Engineer: The target is a lysozyme from Chironomini midges, and the site spans several of its helices and loops.

Target sequence: MAFLKFFVLTILINCVNSEFYLSNLNATCLRCLCEGLTNCDVTRGCIDEYCGPFYISRIYWADAGKIVFNEDNPNRENAFSDCARDYQCSTRIVTNHMIKYAKDCNNDQVVDCLDYAAIHLNGFINCHIDLETLSYGKDFLDRFRKCKLY

Starting minibinder: NLLSIPQQLAIVEELIAEASAKYAAAKQNEKDLGGGDKKAKIRVQDVKDILMHLKYLRKKLQIAQVKGAPDESLRQAQRAIAEKARDLEAV

How do they meet?

Analyst: Every structure and outcome here is a computational prediction, not an assay result. On binder helix 2, Asp46 and Asp49 form salt bridges with target Lys66, and Asp49 also pairs with target Arg58. Binder helices 2 and 3 both rest against the target's hydrophobic Phe124 and Ile125, while helix 3 reaches target Lys100 and Lys103.

Engineer: The starting design is the current lead. Does the substitution L61F leave the target bound more firmly?

Analyst: No, far less firmly, by prediction. Binder Leu61 rests against target Ile125, and with phenylalanine no reliable binding arrangement emerges. The larger, rigid ring may not fit there.

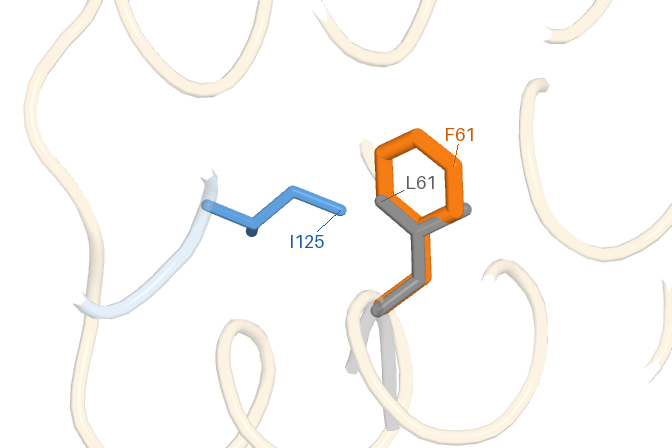
L61F overlaid on the earlier pose near target Ile125, with the old side chain gray, the new one orange and the target blue. Only one of the repeated predictions is pictured each time, with dashes for its possible hydrogen bonds; some don't hold up in repeat predictions, and the text doesn't count them.

Engineer: With Q45N+D46G+D49E, is binding lost?

Analyst: Yes, predicted binding declines sharply. Binder Gln45 lies against target Arg58, and the two aspartates supply the salt bridges beside it. The variant cannot be placed with confidence. Glycine removes a charge and can weaken a helix, while the other substitutions alter reach, so any could contribute.

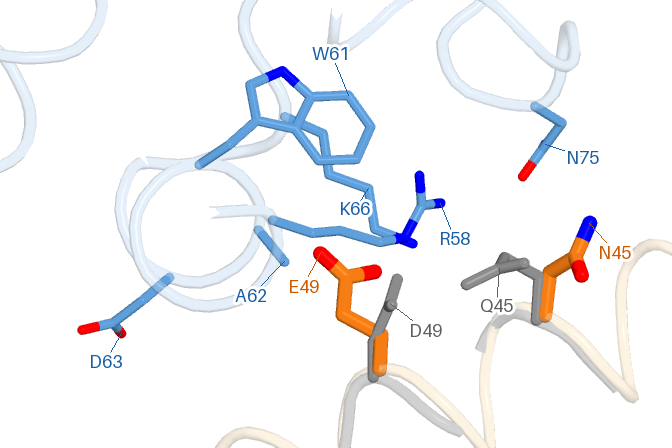
D49E and Q45N overlaid on the earlier pose, near target Arg58, Ala62 and Lys66.

Engineer: Where does H53L+K60L+A77H land relative to the current lead?

Analyst: Far above it in the predictions, and it becomes the current lead. Binder Leu53 adds target Ala62 to its contacts with Ile59 and Asp63. Binder Leu60 gives up lysine's hydrogen bond to the target Asn122 backbone but gains Phe124, and binder His77 meets target Phe124 and Ile125 as alanine does.

Around target Ile125, binder Ala64 and Leu74 come into contact as Leu61 recedes. Binder Gln76 also gains a hydrogen bond to the target Tyr101 backbone. Better hydrophobic packing is a plausible reason, though no single substitution can take the credit.

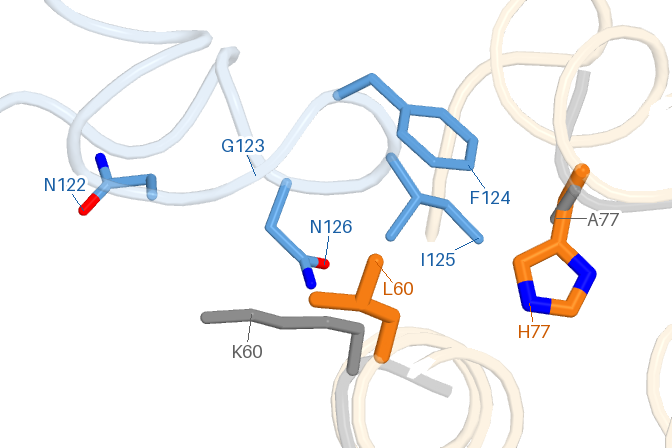
K60L and A77H with target Asn122, Phe124 and Ile125.

Engineer: I'm curious whether adding I63T+Q76E+H77V holds the target more firmly.

Analyst: No, the modelled hold is much weaker. Binder Thr63 still meets target Asn126, and binder Val77 still meets target Phe124 and Ile125. Binder Glu76, however, keeps only target Phe124, losing the hydrogen bonds to Tyr101 and Lys103. Glutamate lacks glutamine's hydrogen bond donor, which may matter, as may the smaller side chains at the other two positions.

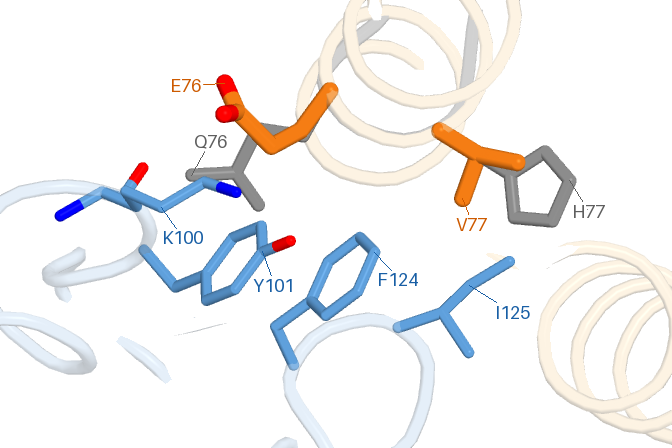
Q76E and H77V near target Tyr101, Phe124 and Ile125, with the old binder overlaid on the new pose.

Engineer: Does I63Y+P70N+L74V cost any binding?

Analyst: No, predicted binding is preserved, and the current lead stays. Binder Tyr63 keeps target Asn126 and adds Ile129. Meanwhile, binder Asn70 loses proline's contact with target His128, and binder Val74 only grazes target Ile125. Gains and losses may cancel.

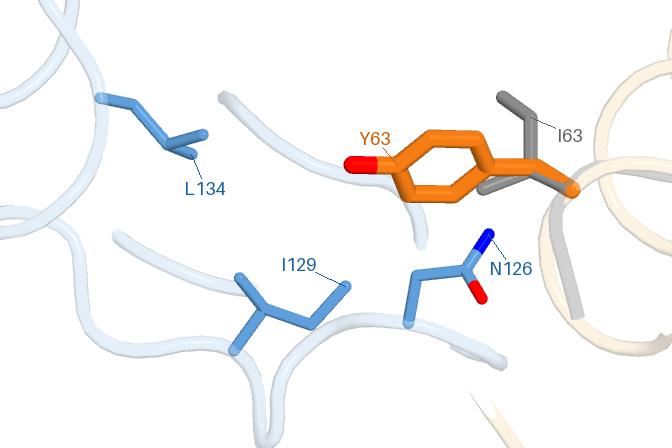
I63Y near target Asn126 and Ile129, with the old binder overlaid on the new pose.

Engineer: Where does D49R+L57N+S73D land?

Analyst: Far below the current lead, with no dependable complex predicted. Binder Arg49 would face target Arg58 and Lys66 with a like charge. Binder Asn57 and Asp73 would bring an amide and a charge against the target's nonpolar Phe124 and Ile125. Each is a plausible mismatch.

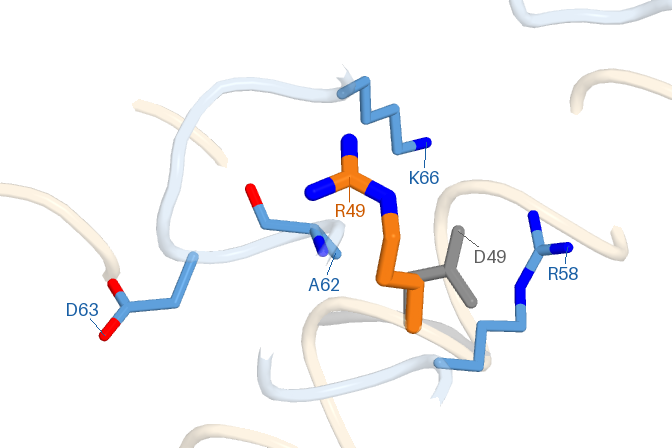
D49R overlaid on the earlier pose, near target Arg58 and Lys66.

Engineer: Does A64V+Q76L+E83L give a firmer grip?

Analyst: No, a much looser one is predicted, and the binder shifts position. Its Val64 still touches target Ile125. Its Leu76 lies against target Tyr101, Lys103 and Phe124, but that side chain cannot form hydrogen bonds. Its Leu83 loses the salt bridge to target Lys100. Packing may be a poor replacement for those polar links.

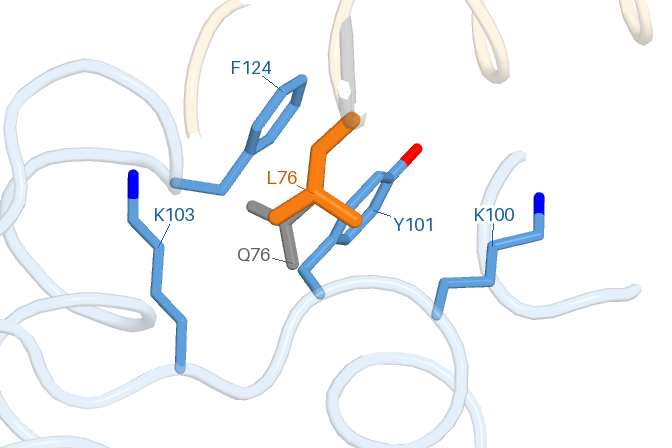
Q76L near target Tyr101, Lys103 and Phe124, with the old binder overlaid on the new pose.

Engineer: With D46N+D49N+L60K, does binding fall away?

Analyst: Yes, computed binding drops steeply, leaving the binder's placement uncertain. The asparagines remove both charges facing target Arg58 and Lys66, while lysine returns a charge beside target Phe124 and Ile125. This round cannot separate those effects.

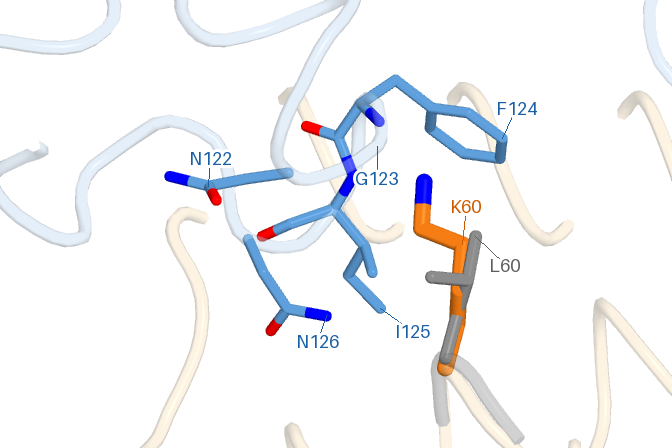
L60K overlaid on the earlier pose, near target Phe124, Ile125 and Asn126.

Engineer: How does E72Q compare with the current lead?

Analyst: It is predicted to be on par and is not kept. Binder residue 72 lies against target Lys103 either way, suggesting that its charge adds little.

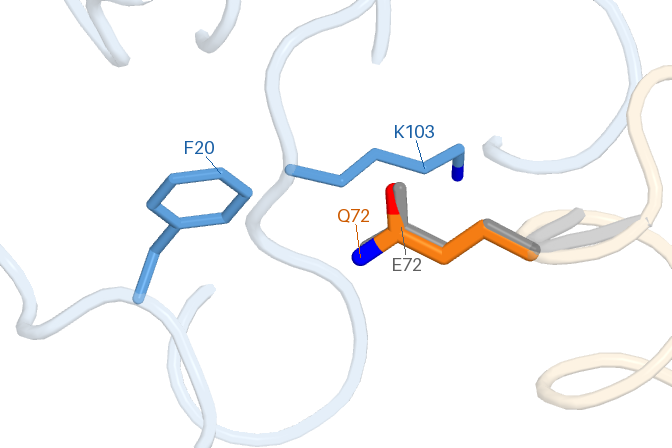
E72Q near target Phe20 and Lys103, with the old binder overlaid on the new pose.

Engineer: Would D46E+L61M+G68S bind the target more firmly?

Analyst: No, far less firmly in the predictions, with no trustworthy arrangement. Glutamate lengthens the side chain paired with target Lys66, and methionine replaces a leucine that only brushes target Ile125. In the binder's loop, Gly68 makes a backbone hydrogen bond to target His128 and may need a shape that serine disfavors. The cause remains unresolved.

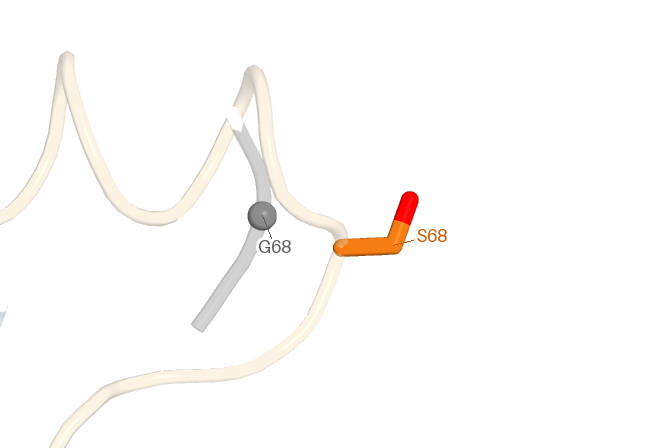
G68S overlaid on the earlier pose, with no target residue close enough to draw.

Engineer: Does L60I lose binding?

Analyst: No, it is expected to hold, and the current lead stays. Binder Ile60 keeps the hydrophobic contacts with target Phe124 and Ile125. The backbone hydrogen bond to target Asn126 disappears without evident cost.

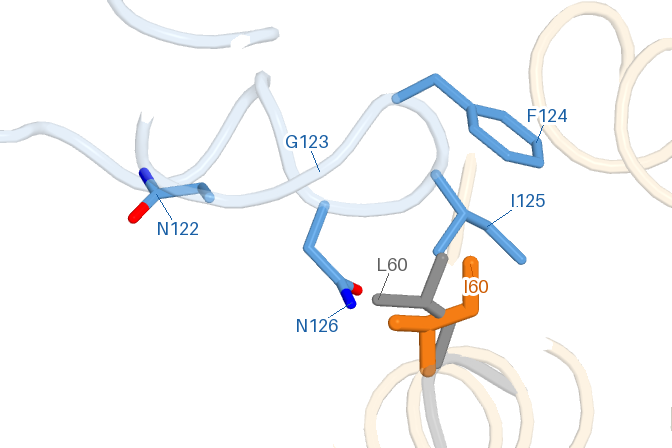
L60I with target Phe124, Ile125 and Asn126.

Engineer: Where does A69L+Q76K+K84Y stand?

Analyst: Far below the current lead in predicted binding, despite new contacts. Binder Leu69 settles against target Ile125, and binder Tyr84 hydrogen bonds to target Asp63 and Lys100. Binder Lys76 trades the bonds to target Tyr101 and Lys103 for one to the target Ala102 backbone, and binder Leu53, Ile63 and Ala64 each lose a contact. A positive charge near the target's lysines may be unfavorable, but it is not tested alone.

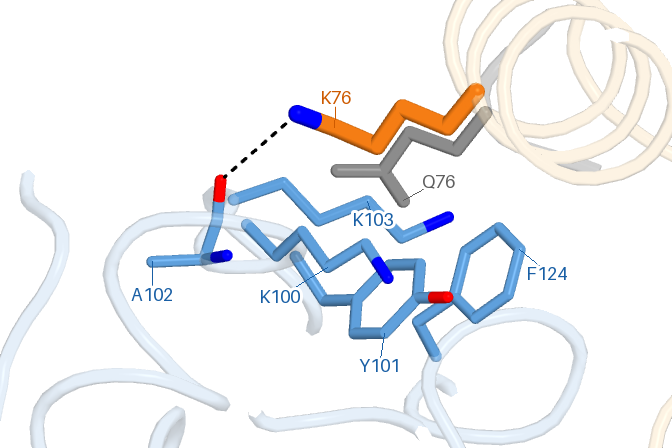
Q76K with target Tyr101, Ala102, Lys103 and Phe124.

Engineer: I'm curious whether D46A leaves the target more firmly bound.

Analyst: No, predicted binding is far weaker, and no convincing complex appears. Alanine cannot make binder Asp46's salt bridge to target Lys66. Since it is the only substitution, a polar partner for that lysine seems important.

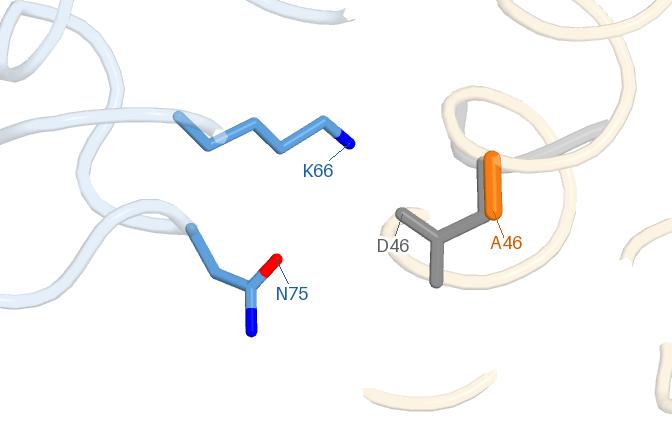
D46A overlaid on the earlier pose, near target Lys66 and Asn75.

Engineer: With L60Q, is binding lost?

Analyst: No, a gain is predicted, and this becomes the current lead. Binder Gln60 leaves target Phe124 but keeps Ile125 and the backbone hydrogen bond to Asn126, while adding another hydrogen bond to that asparagine. Glutamine plausibly suits this border between nonpolar and polar surface, packing with its stem and bonding with its amide. Elsewhere, binder Lys84 gains a salt bridge to target Asp63, and binder Leu53 loses target Ala62.

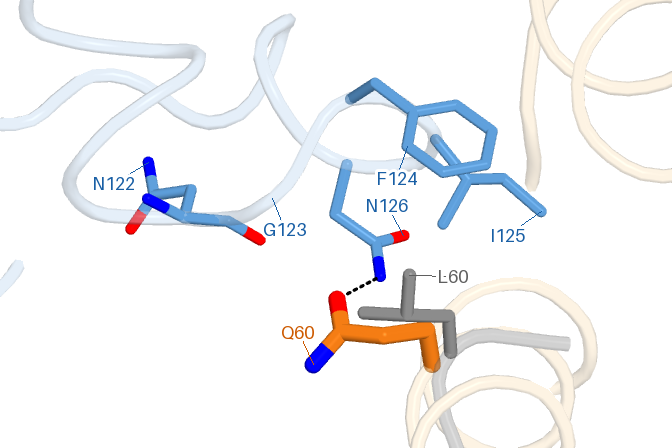
L60Q with target Phe124, Ile125 and Asn126.

Engineer: Where does E72Q land on this new background?

Analyst: On par again in the predictions, and it is not carried forward. The amide rests against target Lys103 just as the acid does.

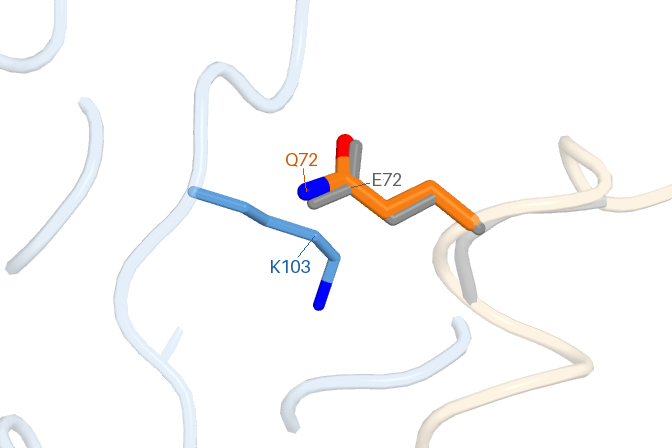
E72Q with target Lys103.

Engineer: Does K67E make the hold firmer?

Analyst: No, it is modelled as just as firm, so the current lead stays. Binder residue 67 touches target Ile129 with either charge, probably through the carbon stem that both side chains have.

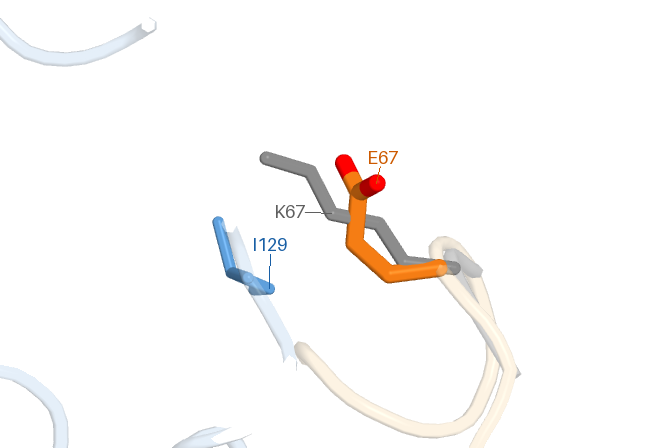
K67E near target Ile129, with the old binder overlaid on the new pose.

Engineer: Does D46N+V47I+E72Q give up binding?

Analyst: No, predicted binding is preserved, and the current lead is unchanged. Binder Asn46 replaces the salt bridge to target Lys66 with a hydrogen bond. Binder residue 47 has no lasting target contact in either form, and binder Gln72 still meets target Lys103. The bridge from binder Lys84 to target Asp63 is lost.

So a neutral polar side chain appears able to serve at binder position 46. That points toward D49N, L60K or the combined loss of charge as the trouble in the earlier round containing D46N.

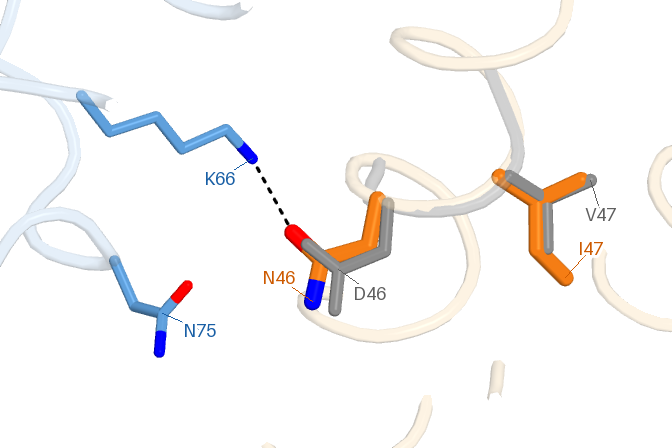
D46N and V47I with target Lys66 and Asn75.

Engineer: Where does M52E fall relative to the current lead?

Analyst: Level with it by prediction, and it is not kept. Either side chain only skims target Ile59, which may be why the new charge matters little.

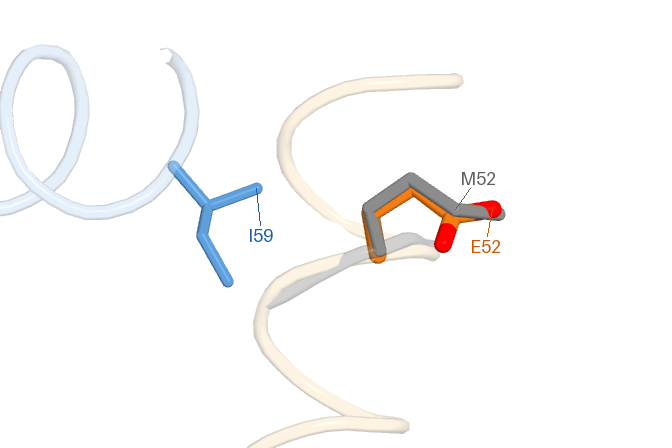
M52E with target Ile59.

Engineer: Which design is best overall?

Analyst: The one carrying H53L+K60Q+A77H relative to the start. It is predicted to bind far better than the starting design, with a confidently modelled interface.

Its sequence is: NLLSIPQQLAIVEELIAEASAKYAAAKQNEKDLGGGDKKAKIRVQDVKDILMLLKYLRKQLQIAQVKGAPDESLRQHQRAIAEKARDLEAV

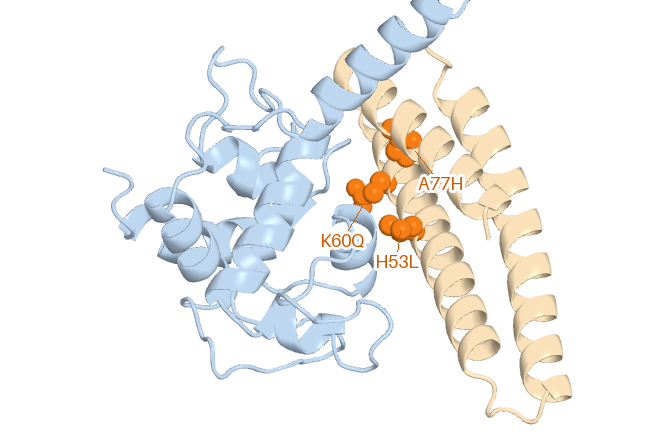
The whole final complex, with the target pale blue, the binder pale orange and the side chains that differ from the start as orange spheres.

Engineer: What does this target want from a binder?

Analyst: The predictions favor snug, largely nonpolar packing around target Phe124 and Ile125, supplied by binder Leu57, Ala64, Ser73, Leu74 and His77, with binder Leu53 and Tyr56 against target Ile59. The support for binder Leu53 and His77 comes only from a combined substitution. At binder position 60, glutamine is favored over leucine, apparently because it both packs and bonds to target Asn126.

They also favor polar partners for the target's basic residues: binder Asp49 facing target Arg58 and Lys66, with aspartate or asparagine at binder position 46. On helix 3, binder Gln76 bonds to target Tyr101 and Lys103, and binder Glu83 pairs with target Lys100. The evidence for positions 49, 76 and 83 likewise comes from combinations.

On the binder, the predictions argue against phenylalanine at 61 and alanine at 46, and more tentatively against replacing Asp49 or Gln76, putting asparagine at 57 or aspartate at 73, or altering Gly68. Positions 52, 67 and 72 tolerate the charge changes tried, with no predicted gain.